Client: My target is a family 2 glycosyl transferase from Pseudomonadota, possibly just one domain: MISGSLVLFHNDPSIFGQAITSFLEGCDGVLYIVDNSEYQSHHELFENSRVKYTFLGCNIGFGAAHNYAIHRLFPISDIHLILNPDVRFKPDVLPFLSKKMEAELDIGAMMPKVLYPNGELQYLCKLLPSPATLFFRRFIPISYFQNIINRRYELHALSEEHSAEIPSISGCFMLARTSIALKIGGFDTRYFMYMEDVDLVRRIGDHARILYEPYVFVEHGYAKGSYKNRALLIIHLKSAIKYFNKWGWFYDPIRILRNKKVIRLMHKL

My starting nanobody, numbered sequentially rather than by an antibody scheme: EVQLVESGGGLVQTGDSLRLSCAASGSISSIDIMAWFRQAPGKQRELVARVTSDGFTFYADFAKVRFTISRDTAKQTVYLQMSSLRPEDTAVYYCAVLYRSKPYWGQGTQVTVSS

Predicted complex (target, then binder):
């Protein structure tokens, strides 16, 4: 049984309606919609028998909202989809991915190829971050070196023709094994926003493989306009600090091991 | 296969405490998740509490203050300590485990709270 969770925060119903439709057409499972908005969202698909809509009336954060669904999954779900409201995909995507997870029990999380609406690849498979990766990208004034760091961090050399085990995938579309997500306690809610998916995937990786599957794709929308909110930048910085306080600023052997593994794979190509 | 045996149910008065226990047996190595559910007459089965092998707990909102889940990994046993019982806690309480991604259920134990 596949389940899904989708978190709303002031999203356009025409956009998140496509995500709901993609899920409902892609499997026979239940989609939990957790609405973090201040005012109730509306859509005719909330009345669908396989949709469980919950209005929270306040923003409790991305991870906490998905945890609302995740902690309620036992015993009804084997595989759980973490889904952004601005993703859409064809009906064959979820069956293809879930069949692989059902056949290979050592897969803990999986992400397909993610495309922009114009068909270009989004580079959402990443190395585990270091303070240098996050800090230098922000303060390097020379775009040549910034581009080299970004291409390596964002795994630009990753094959589009072969599955790969990778250290980090995006929460925009992530299949997770329910038993592992529950075993590790779901998202760490100390992250209000940002880094929570990086932390979750890292912890799943302690128990199972994290797989990129390029044979199918999903479409993920463009960011809604630039938001230049300095408060959100501060929230991102605070979350990064919490992440490195948890995992280590200077000595992180798991990061080194997992990043080297995928870098060697890419170098061989 | 996993077999589950619940015990500790019964009839009590409002404000009383009960401790439910559930022993898991069979050819099993390690159980990742153990949980308690309940089903009141005419209602759907609902999660009460869950505990993982990594020590993470989760409680339904009605259980957060009054109930405590714990496990003994060596005995493969899960406990539910219920305090300040109310008539609305009257239900059949089911033990559940998730073993190798498959759920297993106990037969249930009746808890009845009189006013």
């Amino acid at each position: 049984m596949i389940s899904g969770s989708l978190v709303l925060f002031h999203n356009d119903p025409s956009i998140f309606g496509q995500a709901i439709t993609s899920f409902l057409e892609g499997c026979d499972g239940v989609l939990y919609i957790v609405d973090n908005s201040e005012y109730q969202s509306h859509h005719e698909l909330f009345e669908n028998s396989r949709v469980k809509y919950t209005f929270l009336g306040c923003n409790i954060g991305f991870g906490a909202a998905h945890n609302y669904a995740i902690h309620r999954l036992f015993p009804i779900s084997d595989i759980h989809l973490i889904l952004n409201p601005d993703v859409r995909f064809k009906p064959d995507v979820l069956p293809f991915l879930s069949k692989k997870m059902e056949a290979e029990l050592d897969i803990g999380a999986m992400m397909p190829k993610v495309l922009y609406p114009n068909g270009e690849l989004q580079y959402l498979c990443k190395l585990l971050p270091s303070p240098a990766t996050l800090f230098f990208r922000r303060f390097i004034p020379i775009s040549y070196f910034q581009n080299i760091i970004n291409r390596r961090y964002e795994l630009h050399a990753l094959s589009e023709e072969h599955s790969a085990e990778i250290p980090s995938i995006s929460g925009c579309f992530m299949l997770a094994r329910t038993s592992i997500a529950l075993k590790i306690g779901g998202f760490d809610t100390r992250y209000f926003m940002y880094m929570e998916d990086v932390d979750l995937v890292r912890r799943i990786g302690d128990h199972a493989r994290i797989l990129y599957e390029p044979y199918v794709f999903v479409e993920h929308g463009y960011a809604k306009g630039s938001y230049k909110n300095r408060a959100l930048l501060i929230i991102h910085l605070k979350s990064a600090i919490k992440y490195f306080n948890k995992w280590g600023w200077f000595y992180d052997p798991i990061r080194i091991l997992r990043n080297k593994k995928v870098i060697r794979l890419m170098h061989k190509l | 296969e996993v077999q589950l045996v619940e015990s500790g149910g019964g009839l009590v008065q409002t404000g009383d405490s009960l401790r439910l226990s559930c022993a898991a047996s069979g050819s099993i190595s390690s159980i990742d998740i153990m949980a308690w559910f309940r089903q009141a007459p005419g209602k759907q089965r609902e999660l009460v509490a869950r505990v993982t092998s990594d020590g993470f707990t989760f409680y339904a909102d009605f259980a957060k203050v009054r109930f405590t889940i714990s496990r003994d990994t060596a005995k493969q046993t899960v406990y539910l300590q219920m305090s300040s019982l109310r008539p609305e806690d009257t239900a059949v309480y089911y033990c559940a485990v998730l073993y190798r991604s498959k759920p297993y259920w106990g037969q249930g134990t009746q808890v009845t709270v009189s006013s």

Where does it sit?

Consultant: Against the target's helical residues His71 and Ser179 to Ile184, and its loop residues Phe74, Pro75 and Gly185. Every structure and binding effect here is a prediction, with no binder made or tested.

Client: The binder's Phe58, in CDR2, rests against the target's His71. What about leucine there?

Consultant: That is expected to hurt badly, and no reliable binding pose emerges. Short, branched leucine may not reach the histidine as the ring does.

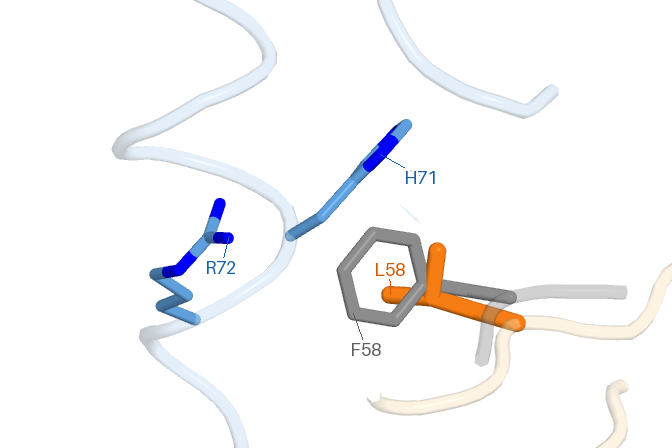
Leucine (orange) in place of Phe58 (gray), near the target's His71 and Arg72 (blue). In every panel, a dashed line is a polar contact in that particular model; only those that persist from model to model count as bonds in the text.

Client: And serine in place of Thr52? That CDR2 threonine touches the target's Lys183 and hydrogen-bonds to its backbone.

Consultant: It is expected to help greatly, so this becomes the parent sequence on which further edits build. Serine keeps both interactions, while the binder's Ile33 gains the target's Phe74. Dropping a methyl group may ease crowding, though the contacts hardly explain so large a gain.

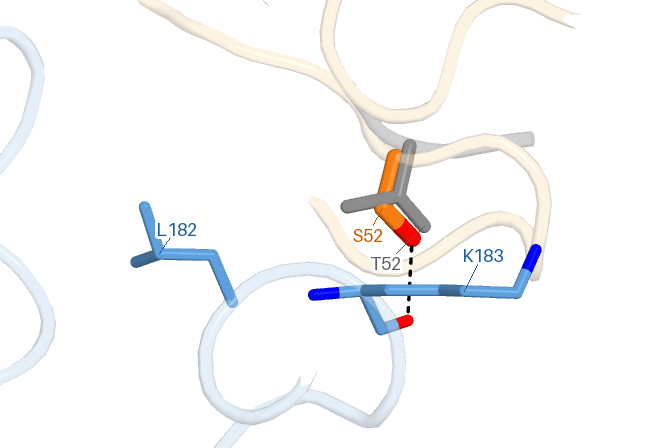
Serine in place of Thr52, near the target's Leu182 and Lys183.

Client: Phe56, also in CDR2, lies on the target's Ile184 and Gly185. Suppose it becomes methionine?

Consultant: Expect it to hurt severely. The model cannot place this variant with confidence. Glycine leaves backbone exposed, which a flat ring probably covers better than a flexible chain.

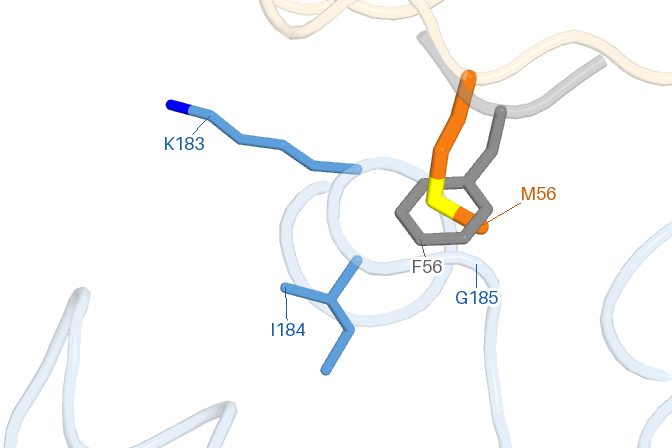
Methionine in place of Phe56, near the target's Lys183, Ile184 and Gly185.

Client: In CDR3, Ser101 hydrogen-bonds to the target's Ser179. How does tryptophan fare there?

Consultant: It is expected to hurt. The ring touches the target's Leu105, Arg177, Ser179 and Ile180, but the hydrogen bond disappears. Apparently the added bulk does not compensate.

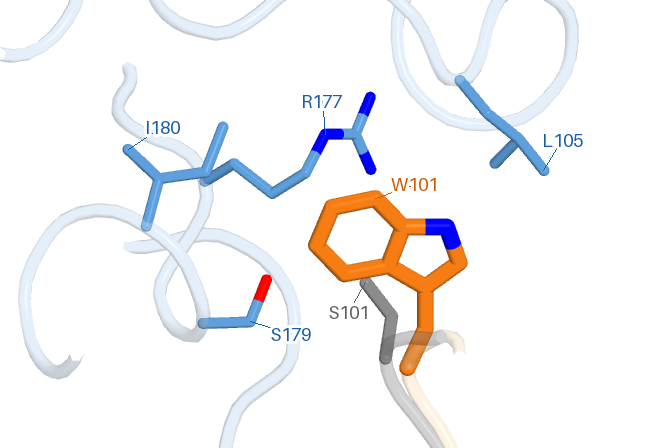
Tryptophan in place of Ser101, with the target's Leu105, Arg177, Ser179 and Ile180.

Client: What about tyrosine in place of Phe58, against the target's His71?

Consultant: Little change is expected, so phenylalanine stays. Tyrosine keeps that contact, although the binder's Ile33 loses the target's Phe74. The added hydroxyl seems to contribute little.

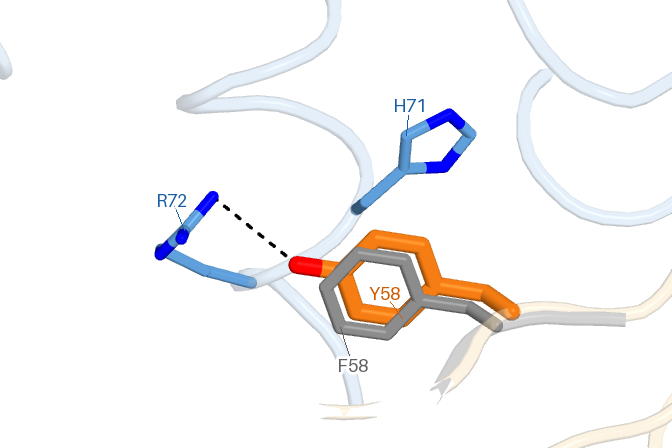
Tyrosine in place of Phe58, near the target's His71 and Arg72.

Client: Ile33, in CDR1, touches the target's Phe74 and Leu182. What does alanine do?

Consultant: The edit is expected to hurt a great deal, leaving no dependable pose. A lone methyl group probably cannot bridge those two hydrophobic residues.

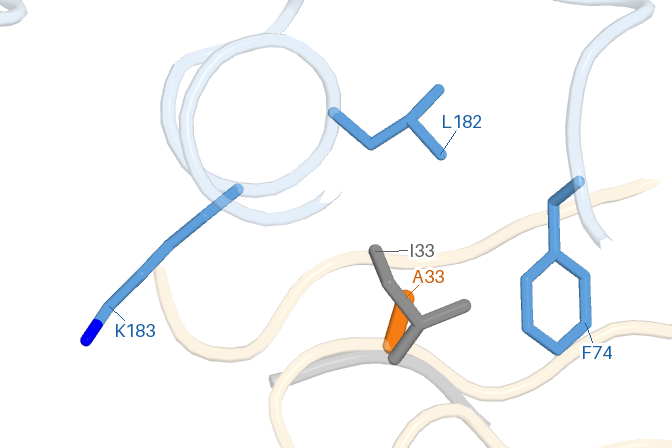
Alanine in place of Ile33, near the target's Phe74, Leu182 and Lys183.

Client: And arginine in place of Phe56, over the target's Ile184 and Gly185?

Consultant: That is expected to hurt sharply. Arginine hydrogen-bonds to the backbone of Lys183 and Ile184 but leaves Gly185. The binder's Ser52 also loses its hydrogen bond, and its Ile33 and Ala35 lose the target's Phe74. Together with methionine, this suggests the position needs a ring.

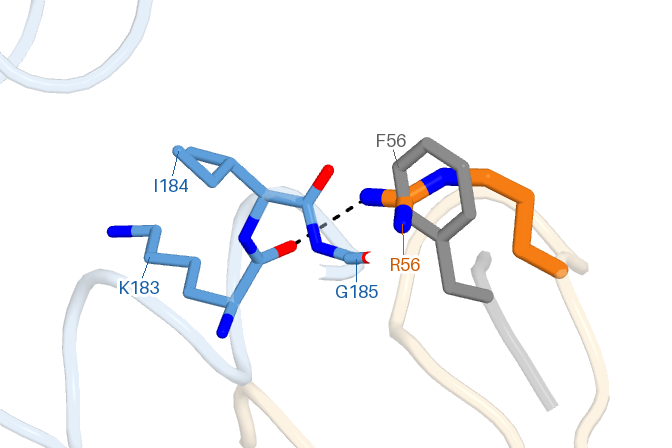
Arginine in place of Phe56, near the target's Lys183, Ile184 and Gly185.

Client: Asp54, in CDR2, forms a salt bridge with the target's Lys183. What happens with leucine?

Consultant: Leucine is expected to help, and it joins Ser52 in the parent sequence. The salt bridge goes, as does a hydrogen bond from the binder's Ser53 to Lys183, but leucine nestles against both Lys183 and Ile184. Covering the lysine's carbon chain and the isoleucine may be worth more than pairing charges.

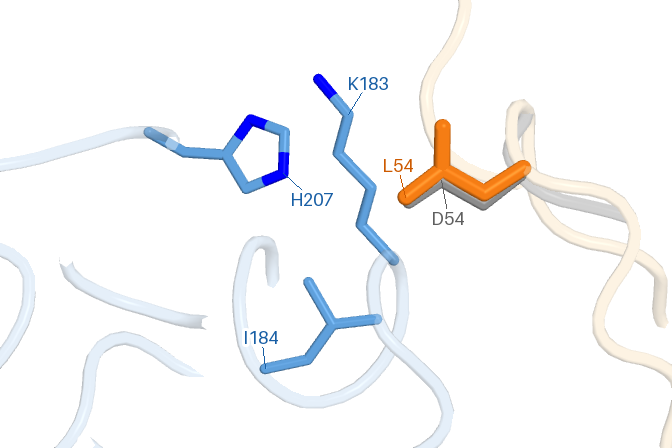
Leucine in place of Asp54, near the target's Lys183, Ile184 and His207.

Client: Leu98, in CDR3, meets the target's Phe74 and Ser179. How about tryptophan?

Consultant: It is expected to make little difference, and leucine remains. Tryptophan contacts the target's Ile76 instead. The binder's Ile33 picks up Ser179, while its Ala96 loses Phe74 and its Pro103 loses Pro75. Gains and losses seem to cancel.

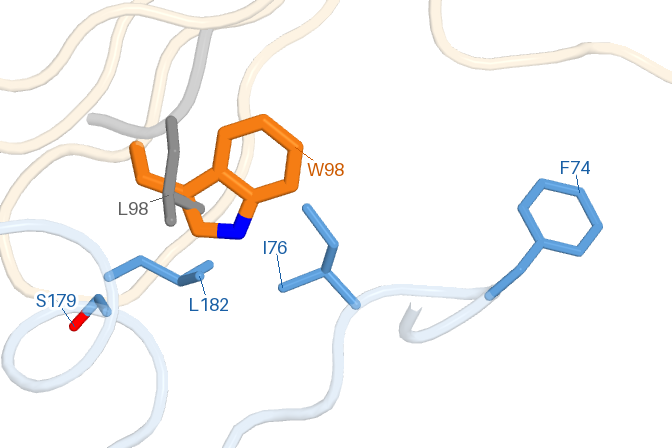
Tryptophan in place of Leu98, near the target's Phe74, Ile76, Ser179 and Leu182.

Client: What if methionine replaces Phe58 beside the target's His71?

Consultant: Predicted binding stays about level, so the parent sequence stands. Methionine still touches the histidine. Since it is longer than leucine, reach may matter more here than aromatic character.

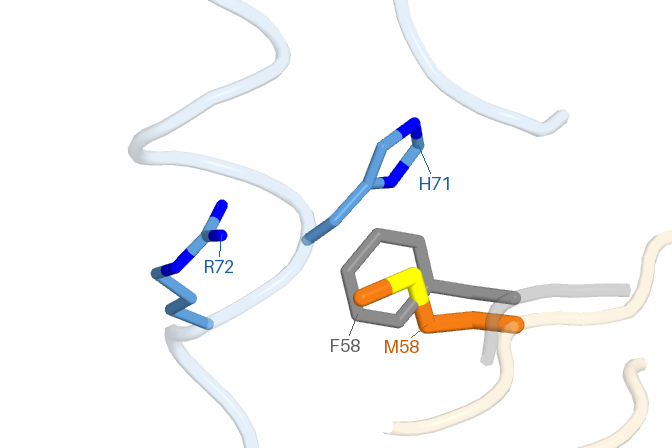
Methionine in place of Phe58, near the target's His71 and Arg72.

Client: And aspartate in place of Phe58, facing that same histidine?

Consultant: This one is expected to hurt considerably, and its placement becomes uncertain. Short and charged, aspartate probably offers neither the reach nor the nonpolar surface of the tolerated residues.

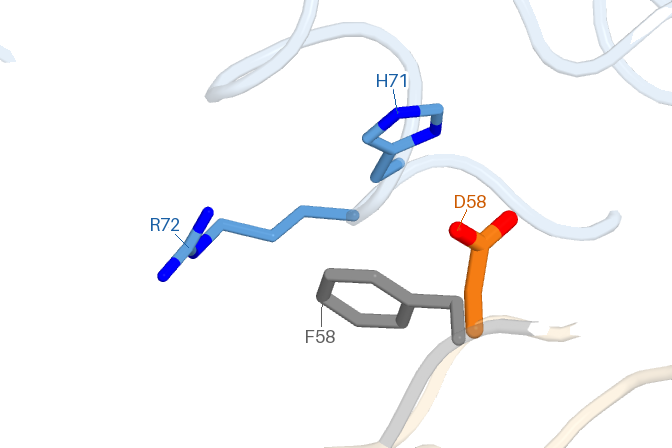
Aspartate in place of Phe58, near the target's His71 and Arg72.

Client: Ser52 hydrogen-bonds to the backbone of the target's Lys183. What does tryptophan do in its place?

Consultant: It is expected to hurt heavily. The nanobody adopts a different pose, with tryptophan hydrogen-bonding to the backbone of the target's Ser14 and touching Gly17, Gln18 and Phe46. The original spot probably lacks room, consistent with serine outperforming threonine.

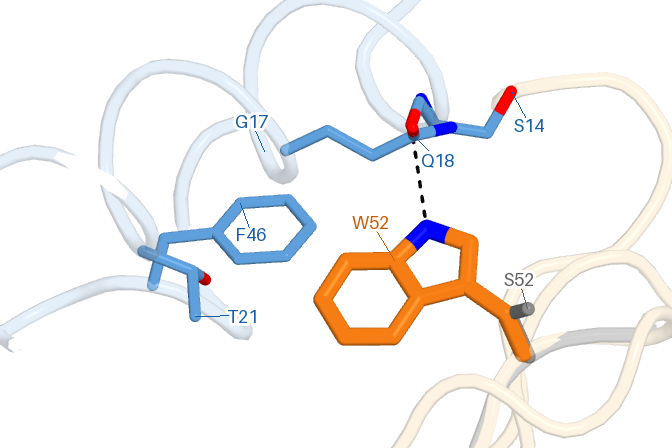
Tryptophan in place of Ser52, with the parent binder overlaid and the target's Ser14, Gly17, Gln18 and Phe46 shown.

Client: Arg50, in CDR2, touches the target's His71 and hydrogen-bonds to its side chain and backbone. What about tyrosine?

Consultant: That edit is expected to help, and the parent sequence takes it on. Tyrosine gives up the backbone bond, keeps the other His71 interactions and reaches the target's Leu182. The binder's Phe56 also trades Ile184 for His71. A ring with a hydroxyl plausibly suits this partly polar, partly hydrophobic spot.

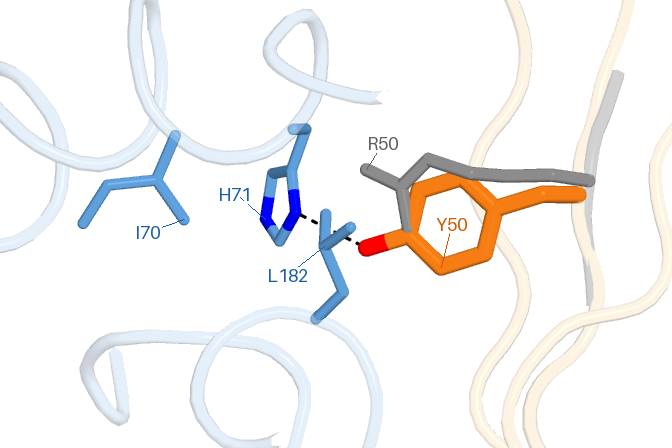
Tyrosine in place of Arg50, near the target's Ile70, His71 and Leu182.

Client: Pro103, in CDR3, sits against the target's Phe74 and Pro75. And methionine there?

Consultant: Methionine is expected to hurt. It keeps both contacts, and the binder's Asp61 gains a salt bridge to the target's Arg72. However, the binder's Ser101 loses its hydrogen bond, Ala96 leaves Phe74, and Tyr50 no longer lies snugly against His71. Proline's rigidity may hold CDR3 in shape.

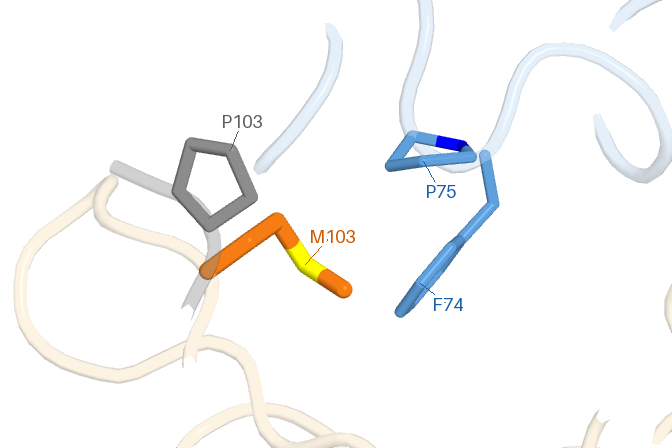
Methionine in place of Pro103, near the target's Phe74 and Pro75.

Client: How about threonine in place of Leu98, against the target's Phe74 and Ser179?

Consultant: Expect that to hurt. Threonine keeps Phe74 but loses Ser179 and, unlike tryptophan, gains nothing in exchange. It is probably too small or too polar.

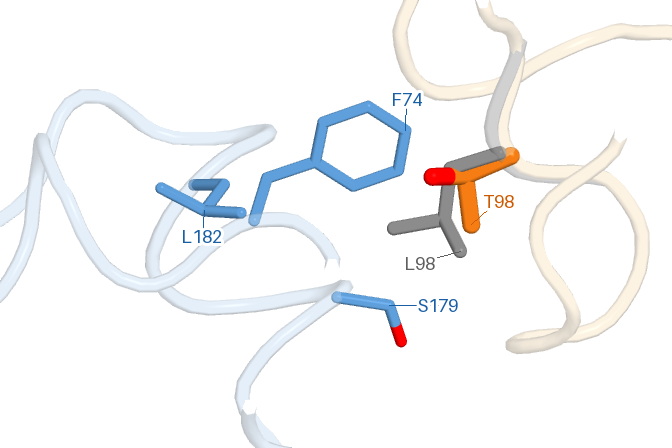
Threonine in place of Leu98, near the target's Phe74, Ser179 and Leu182.

Client: Which design comes out best?

Consultant: The one carrying Tyr50, Ser52 and Leu54, whose interface is confidently modelled and which is predicted to bind far better than the start: EVQLVESGGGLVQTGDSLRLSCAASGSISSIDIMAWFRQAPGKQRELVAYVSSLGFTFYADFAKVRFTISRDTAKQTVYLQMSSLRPEDTAVYYCAVLYRSKPYWGQGTQVTVSS

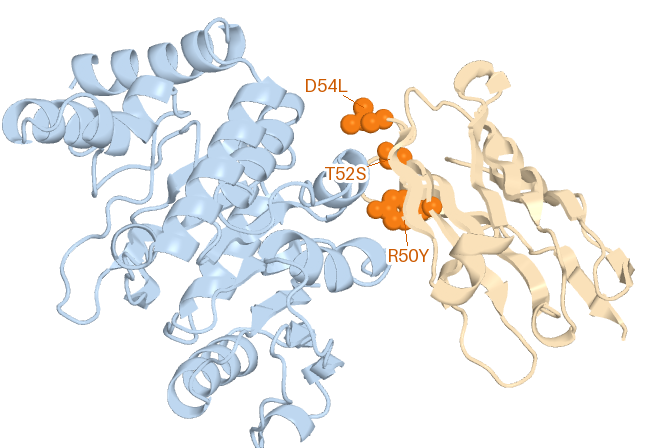
The final complex, with the target pale blue, the binder pale orange and the changed side chains as orange spheres.

Client: So what does this target want from a binder?

Consultant: The predictions favor hydrophobic cover for the target's Phe74 and Pro75, supplied by the binder's Ile33, Ala35, Phe37, Ala96, Leu98, Pro103 and Trp105. Around the target's His71, they favor tyrosine at binder position 50 and an aromatic residue or methionine at 58.

Along the target's Lys183 to Gly185, they favor a small hydrogen-bonding serine at binder position 52, leucine at 54 and phenylalanine at 56. The binder's Asp32 supplies a salt bridge to Lys183, and its Ser101 a hydrogen bond to Ser179.

They argue against shrinking the binder's Ile33 or Leu98, putting tryptophan at 52 or 101, using leucine or aspartate at 58, or replacing Phe56 or Pro103 with a flexible chain.